# Designing an antibody against tail completion protein gp17

The target is tail completion protein gp17 from Bacillaceae, or possibly one domain of it: MDSLDMFYQALKADPYISEQVGPRIKYYEYPESGDVDKPYMVLEEIAPSEPGSYADGTWLTLSVFVHVEIWSPNRTTTRLLAEKVRDHIWDTFKIRQVGGLTEYDNEVFRDARRYQGSVYREDLDQL

The starting antibody Fv, with heavy (HC) and light (LC) chains each numbered sequentially: VH: EVQLVQSGRGLVRPGGSLRLSCAASGFTFSSYNMSWVRQGPGMGLEWVSTILAVGSLKYYVDSVKGRFTISRDNSKDTLFLHMTSLRAEDTAVYYCAKLNSTPDTGDYFDSWGQGTLVTVSS VL: DIVMTQSPSTLSASVGDRVTITCRASQSNSSYLAWYQQKPGKAPKLLMYKTSTLHTGVPSRFSGSGSGTEFTLTISSLQTDDFATYYCQKELGYLITFGPGTKVEIK

Structure prediction before any mutation:
Amino acid sequence: MDSLDMFYQALKADPYISEQVGPRIKYYEYPESGDVDKPYMVLEEIAPSEPGSYADGTWLTLSVFVHVEIWSPNRTTTRLLAEKVRDHIWDTFKIRQVGGLTEYDNEVFRDARRYQGSVYREDLDQL
Amino acid sequence: EVQLVQSGRGLVRPGGSLRLSCAASGFTFSSYNMSWVRQGPGMGLEWVSTILAVGSLKYYVDSVKGRFTISRDNSKDTLFLHMTSLRAEDTAVYYCAKLNSTPDTGDYFDSWGQGTLVTVSS
Amino acid sequence: DIVMTQSPSTLSASVGDRVTITCRASQSNSSYLAWYQQKPGKAPKLLMYKTSTLHTGVPSRFSGSGSGTEFTLTISSLQTDDFATYYCQKELGYLITFGPGTKVEIK
């Protein structure tokens, strides 16, 4: 299970996120050649997924701990994107926001939030 | 070698139902997104539906929403498309396909099944 | 939604000809593009992804280029095996869209 891929696939499927961010969702760092005049998003795994909920000599769940950064020159867009991410990740995976901060620096707004939860292993079907 | 082997053809009346299957081998099925793509007689390719590996999320082209259900059985490495309320315009060859998708590559299909002909007519 | 077009819709050519097929997207989303080859009665085959990266086993006479809204597939010297229909494909979000196809026929 790849927690960054989980977030990437779910987030790019949201109509508002797709409209505002498009393909500007990247892992760990946004490239220097990337467009910074439009909203962009950076995903980072804070900790590797860990097994949990053991049964029958195996584990049933994996922990998820992911950081989502949103950068934009527009305050309202940055806030709306961050709220969409929070709500969509909760609706999709039942993974909750557990922290975050906002910044304004050099005419750019930044919203950085952390998401933590547990998901069932996808290779075990429904247990 | 990656293989996608589909169920045989179907003939059905308008309003009817049909379930297609696609058996996968040669890769870790549960790790990949899977799609159905159809091709009407003399027509081009049309994406129908995708089921993600992650969270088993499902997406559909608007014309089939509420009528078609994509599903997967990872214990049997099998993809399904359950079609209901079928219409004449659903007549097509239906292909299952293995989807690759990353921020660095975009979306593309690296392996395709042989296709299943579905005919919807009186 | 992305609307994809291809030109020409049909192309007649001889073995040895240089062939160029154009794919246009209605909007630029900075995503990559894939190309597929399909022969009559057969499933499509991946030719290239990421705009210009050849899939394993695809001959080097195939090449791809483009960015933004315009992309091309080029066959530098057409061979007998290359008479087929060619489709481009892009995505926007979860939506995957194919071009209408370009049929390459024997002259």

Every structure and binding change here is a computer prediction, not a measurement.

## The CDR3 loops

The first step changes LC glycine 93 to tryptophan. Versus the starting design, our initial incumbent, this variant is predicted to be a far weaker binder. LC Gly93, in CDR-L3, only grazes the target's Lys12 and Ser18, and with tryptophan the complex cannot be modelled reliably. A bulky ring may simply not fit where there was no side chain.

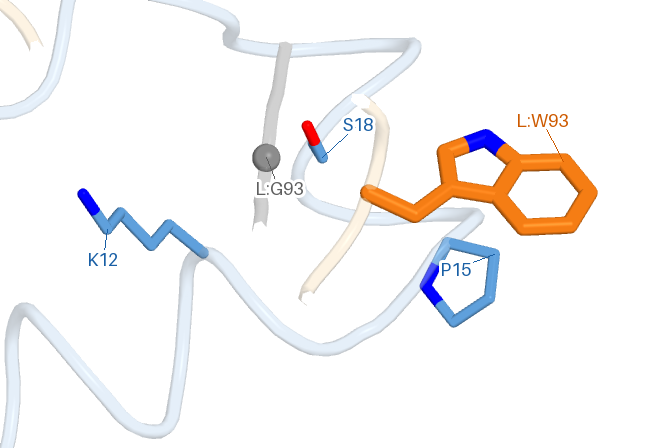
LC glycine 93 to tryptophan near target Lys12, Pro15 and Ser18, with the old side chain gray, the new one orange and target residues blue. In every panel, a dashed line is a polar contact in that particular model; the text follows the consensus of the predictions, so the two can differ.

The binder bearing HC proline 103 to tryptophan is expected to engage the target much less tightly than the incumbent does. The tryptophan keeps proline's packing against target Tyr8 and Tyr27 and adds Lys26. HC Asn33 gains a hydrogen bond to target Gln9, but HC Val54 leaves target Met6 and Glu122. Proline's rigidity may matter more to CDR-H3 than extra surface does.

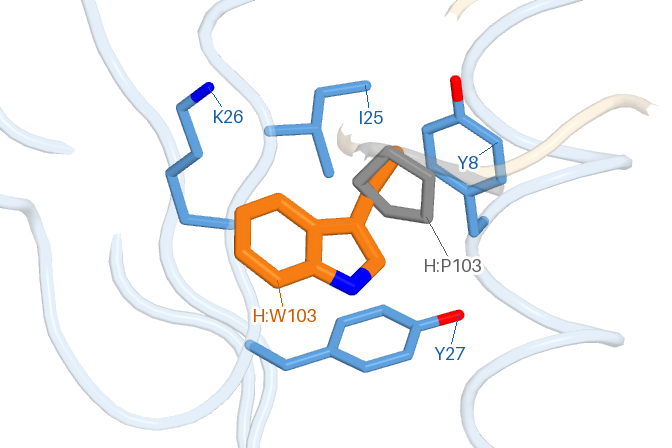
HC proline 103 to tryptophan, with target Tyr8, Lys26 and Tyr27.

## CDR-H2 and the light chain loops

Changing HC leucine 57 to phenylalanine and LC serine 30 to asparagine likely makes a looser binder, by prediction. In CDR-H2, the ring adds target His88 to leucine's contact with Thr92, while LC position 30 still just brushes target Pro23. The antibody shifts, again gaining the HC Asn33 hydrogen bond and losing the HC Val54 packing. That displacement may outweigh the ring's added reach.

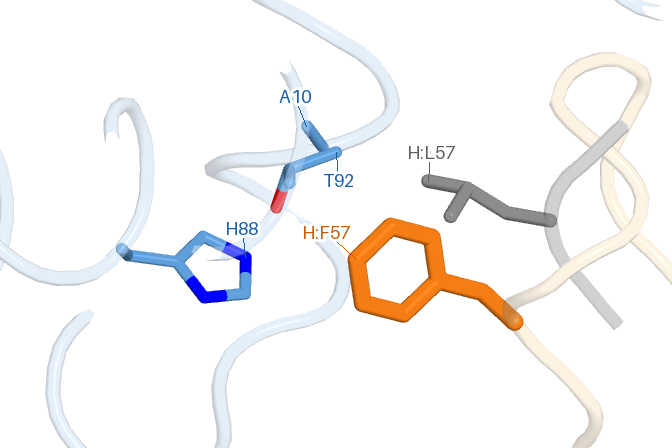
HC leucine 57 to phenylalanine, with target Ala10, His88 and Thr92.

Computed for HC tyrosine 59 to histidine with LC glycine 93 to leucine: much weaker binding. HC Tyr59 rests on target Ala13 in the incumbent, but the variant has no dependable docking position. Crowding at LC position 93 would echo the first step, though the smaller, more polar histidine could also be responsible.

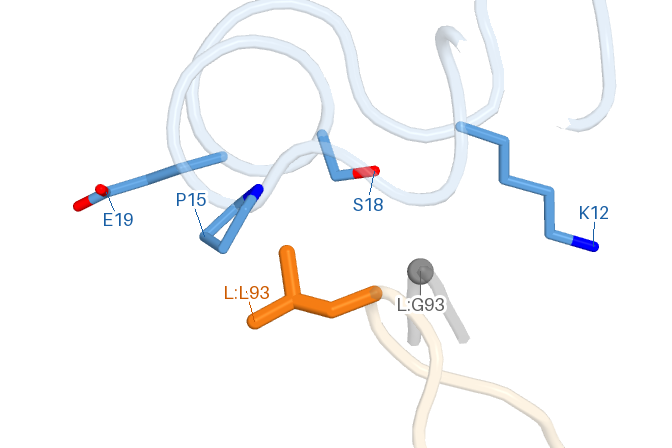
LC glycine 93 to leucine, with target Lys12, Pro15, Ser18 and Glu19.

## The heavy chain along the target's first helix

The next step pairs HC asparagine 33 to isoleucine with HC serine 101 to arginine. The model makes this variant the weaker binder. Isoleucine in CDR-H1 turns a glancing contact with target Gln9 into packing. Arginine lies against target Tyr8, Gln9 and Lys12, but gives up serine's hydrogen bonds to the latter two. LC Glu91 gains a salt bridge to Lys12, and HC Val54 loses target Glu122. Packing may be a poor trade for those hydrogen bonds.

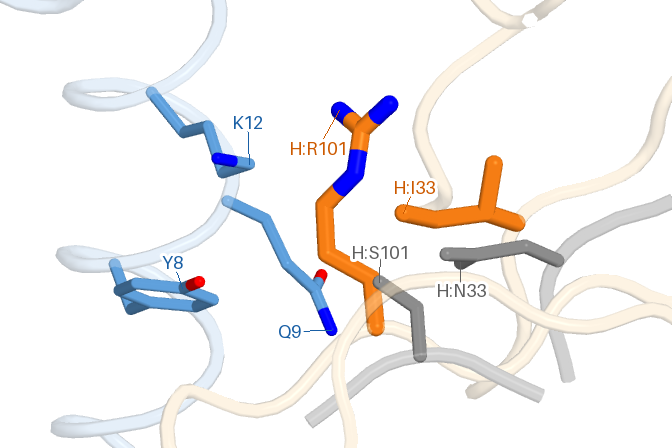
HC serine 101 to arginine and HC asparagine 33 to isoleucine, with target Tyr8, Gln9 and Lys12.

With HC serine 30 to tyrosine and HC threonine 102 to isoleucine, the binder is modelled to hold the target far less tightly. Neither residue at HC position 30 makes a lasting contact, and isoleucine skims target Tyr8 just as threonine does. The antibody moves and HC Val54 loses target Glu122, but the local contacts do not explain so large a drop.

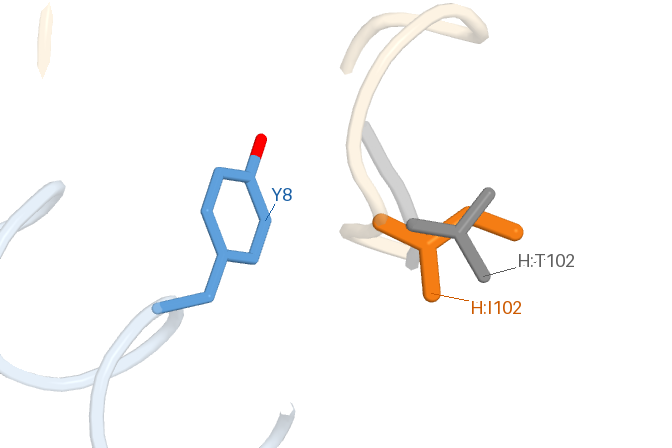
HC threonine 102 to isoleucine, with target Tyr8.

## The tip of CDR-H2

Changing HC glycine 55 to leucine is predicted to make a tighter binder. Glycine offers a backbone hydrogen bond to target Glu122, whereas leucine packs against target Phe93. Covering that aromatic ring with a hydrophobic side chain plausibly explains the gain, even though HC Val54 slips off Glu122. This variant becomes the incumbent, and its later models also show the backbone bond.

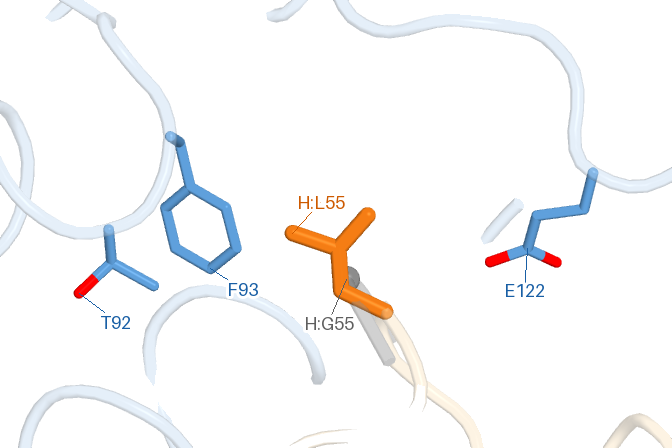
HC glycine 55 to leucine, with target Thr92, Phe93 and Glu122.

## CDR-H3, CDR-L1 and CDR-L3

Computed for HC serine 101 to glutamine with LC glycine 93 to aspartate: a steep fall in binding. No trustworthy complex emerges, so there are no new contacts to examine. Glutamine may be too long to reproduce serine's hydrogen bonds to target Gln9 and Lys12, and aspartate may be too large or too charged for its spot. Either could be the cause.

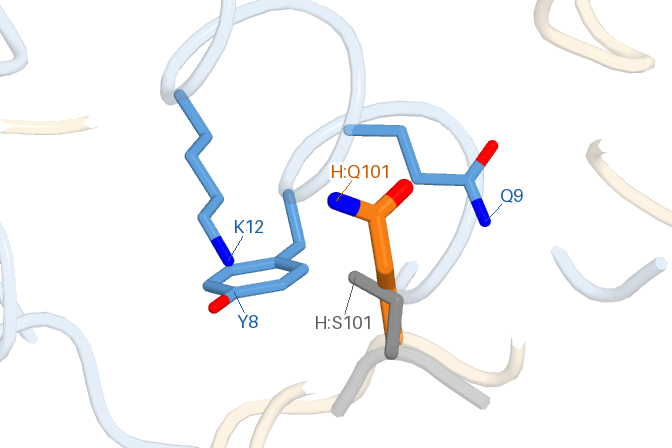
HC serine 101 to glutamine, with target Tyr8, Gln9 and Lys12.

Next come LC serine 30 to aspartate and LC leucine 92 to phenylalanine. Versus the incumbent, this variant is probably the stronger binder in the model, and both substitutions carry forward. Aspartate keeps serine's packing on target Pro23 and forms salt bridges with Arg24 and Lys38, despite the like charge of nearby Asp35. Phenylalanine, like leucine, hardly reaches target Ser18.

Elsewhere, HC Leu55 picks up target Met6, HC Leu57 meets Phe93, and LC Glu91 pairs with Lys12. Charge matching is an attractive explanation, since neutral asparagine at LC position 30 formed no such bridges, but neither substitution is tested alone.

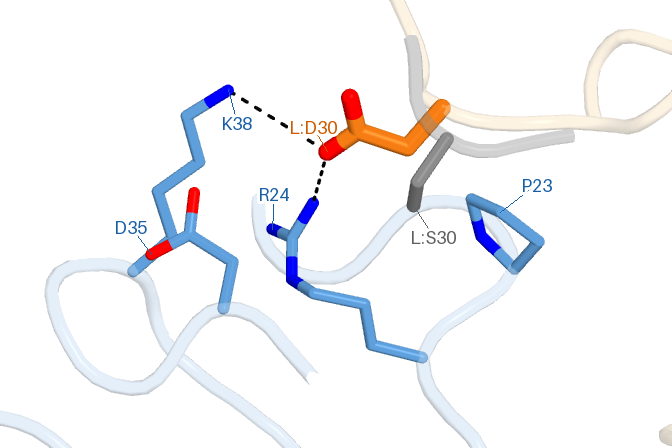
LC serine 30 to aspartate, with target Pro23, Arg24, Asp35 and Lys38.

## CDR-H2 around target Met6

The binder bearing HC valine 54 to lysine and HC threonine 102 to leucine is expected to grip the target much more loosely. Lysine trades valine's packing on target Met6 for a salt bridge with Glu122, while leucine remains at the fringe of target Tyr8. HC Leu55 loses its packing and backbone bond with Glu122, and HC Leu57 leaves target Phe93. The new bridge may cost more than it returns, although both variants that replace HC Thr102 fare very poorly.

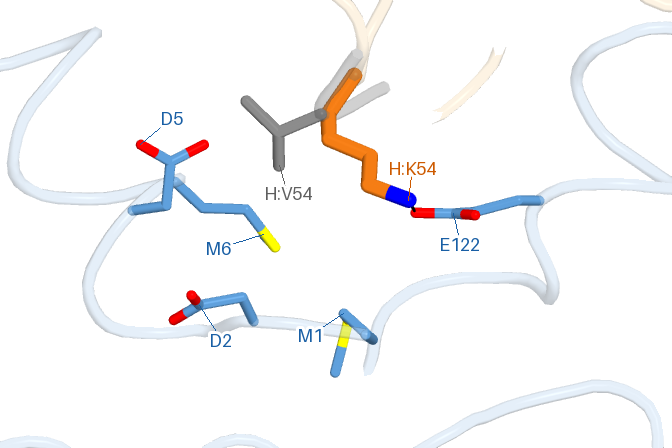
HC valine 54 to lysine, with target Asp2, Asp5, Met6 and Glu122.

Changing HC alanine 53 to phenylalanine and HC valine 54 to tyrosine likely loosens the modelled binding. Alanine only brushes target Glu122, while phenylalanine packs on Asp5. Tyrosine keeps target Met6 and adds Met1. However, HC Leu55 loses Met6 and HC Leu57 loses target Phe93, suggesting that the adjacent rings push the loop out of its seat.

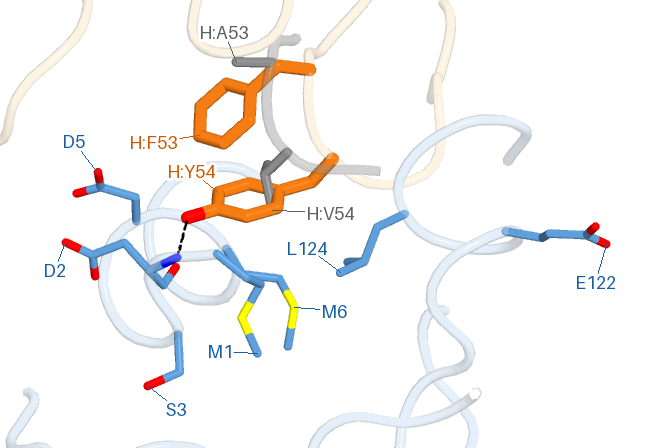
HC valine 54 to tyrosine and HC alanine 53 to phenylalanine, with target Met1, Asp5, Met6 and Glu122.

## The light chain around target Ser18

Computed for LC glycine 93 to alanine with LC tyrosine 94 to serine: tighter binding, making this the new incumbent. Alanine keeps the backbone hydrogen bond that glycine by now makes to target Ser18, and its methyl group packs on Pro15. Serine touches target Ala13, as tyrosine did.

LC Phe92 settles onto Ser18, HC Val54 reaches target Gln9, and HC Asp104 forms a salt bridge with Lys26. LC Asp30 escapes target Asp35, though LC Ser31 loses Pro23. A methyl may fit where larger groups did not, or removing the tyrosine ring may let the loop sit closer.

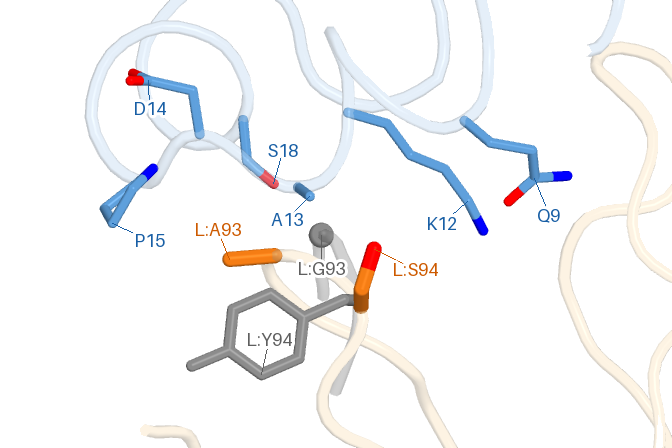
LC glycine 93 to alanine and LC tyrosine 94 to serine, with target Lys12, Ala13, Pro15 and Ser18.

Another step changes LC serine 31 to arginine and LC tyrosine 32 to alanine. The variant is predicted to be about as good a binder as the incumbent, which stays. Serine barely reaches target Pro23, whereas arginine hydrogen-bonds to Ser18 and the backbone of Gly22. Alanine drops tyrosine's faint contact with target Lys26. LC Glu91 gains packing on target Lys12, but LC Ala93 loses its bond to Ser18, so gains and losses may cancel.

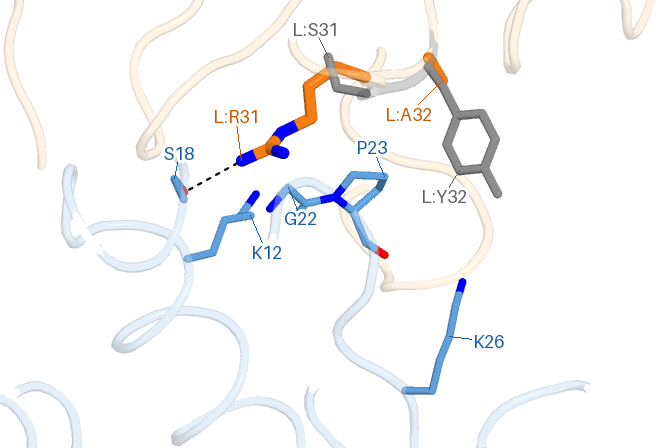
LC serine 31 to arginine and LC tyrosine 32 to alanine, with target Ser18, Gly22, Pro23 and Lys26.

## CDR-H2 and CDR-L3 across the helical face

The binder bearing HC leucine 52 to alanine and LC serine 94 to asparagine is computed to engage the target far less tightly. Alanine gives up most of leucine's contact with target Gln9. Asparagine moves from target Ala13 to Lys12, hydrogen-bonding to its backbone. The antibody repositions, HC Leu55 loses target Met6 and Glu122, and LC Asp30 again nears target Asp35. Either the lost support or the longer side chain could drive that movement.

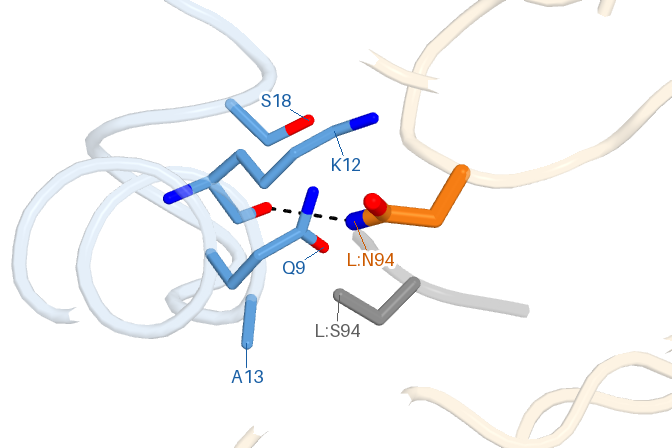
LC serine 94 to asparagine, with target Gln9, Lys12, Ala13 and Ser18.

Reverting LC phenylalanine 92 to leucine and LC alanine 93 to glycine is expected to make a looser binder. Phenylalanine's packing on target Ser18 and Glu19 dwindles to a light touch on Ser18. Glycine keeps the backbone bond to Ser18 but loses target Pro15, and the salt bridge between HC Asp104 and target Lys26 disappears. The pair seems to earn its place, though the individual shares remain unknown.

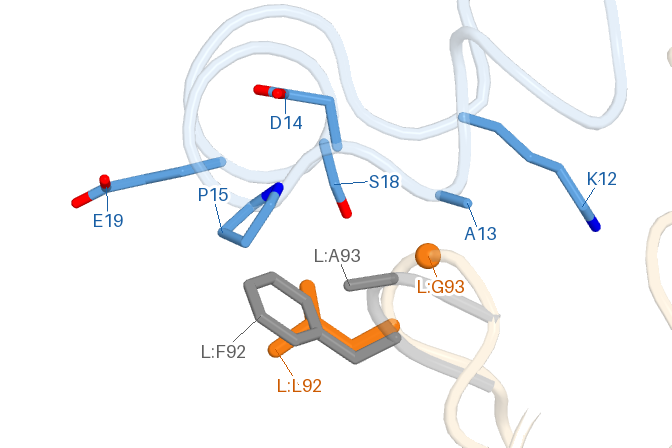
LC alanine 93 to glycine and LC phenylalanine 92 to leucine, with target Pro15, Ser18 and Glu19.

Computed for HC valine 54 to isoleucine: essentially unaltered binding, so valine stays. Isoleucine preserves the packing on target Met6 and Gln9 and adds Met1. Chain ends are often mobile, which may be why that extra contact brings no clear benefit.

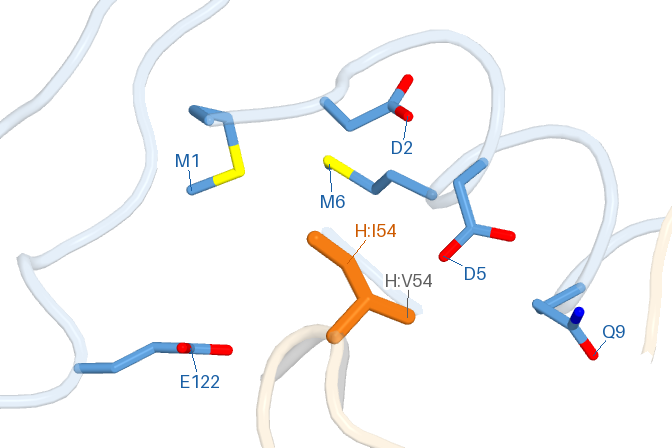
HC valine 54 to isoleucine, with target Met1, Met6, Gln9 and Glu122.

## The whole interface

The best design carries HC Leu55 with LC Asp30, Phe92, Ala93 and Ser94. It has a confidently modelled interface and is predicted to bind far better than the start.

Its sequence: VH: EVQLVQSGRGLVRPGGSLRLSCAASGFTFSSYNMSWVRQGPGMGLEWVSTILAVLSLKYYVDSVKGRFTISRDNSKDTLFLHMTSLRAEDTAVYYCAKLNSTPDTGDYFDSWGQGTLVTVSS VL: DIVMTQSPSTLSASVGDRVTITCRASQSNDSYLAWYQQKPGKAPKLLMYKTSTLHTGVPSRFSGSGSGTEFTLTISSLQTDDFATYYCQKEFASLITFGPGTKVEIK

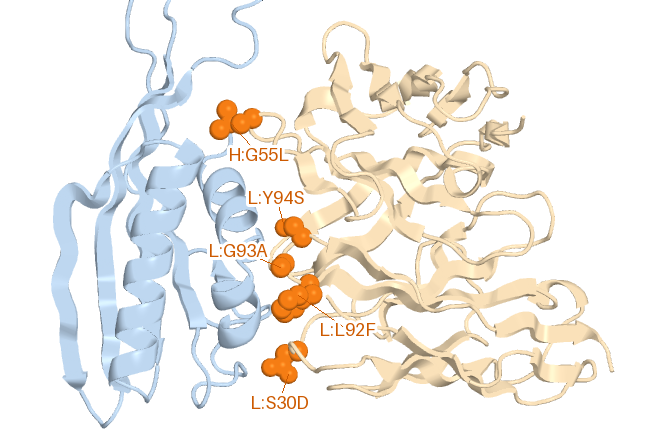
The final complex, with the target pale blue, the binder pale orange and side chains that differ from the start as orange spheres.

The predictions favor moderately sized hydrophobic side chains in CDR-H2: HC Leu52 on target Gln9, valine or isoleucine at HC position 54 on Met6, and HC Leu55 and Leu57 on Phe93. Only HC Leu55 shows a benefit in isolation.

In CDR-H3, they favor keeping small, polar HC Ser101 against target Gln9 and Lys12, HC Thr102 beside Tyr8, and rigid HC Pro103 on Tyr8 and Tyr27. Acidic residues complement the target's positive charges: LC Asp30 meets Arg24 and Lys38, HC Asp104 meets Lys26, and HC Asp107 and LC Glu91 meet Lys12. In CDR-L3, the preferred combination is aromatic LC Phe92 over target Ser18 and Glu19, followed by small LC Ala93 and Ser94 against Pro15 and Ala13.

The models argue against anything larger than alanine at LC position 93, extra bulk at HC positions 101 to 103, and added rings in CDR-H2, though much of that evidence comes from paired substitutions. Above all, they disfavor new contacts that come at the cost of the grip on target Met6, Phe93 and Glu122.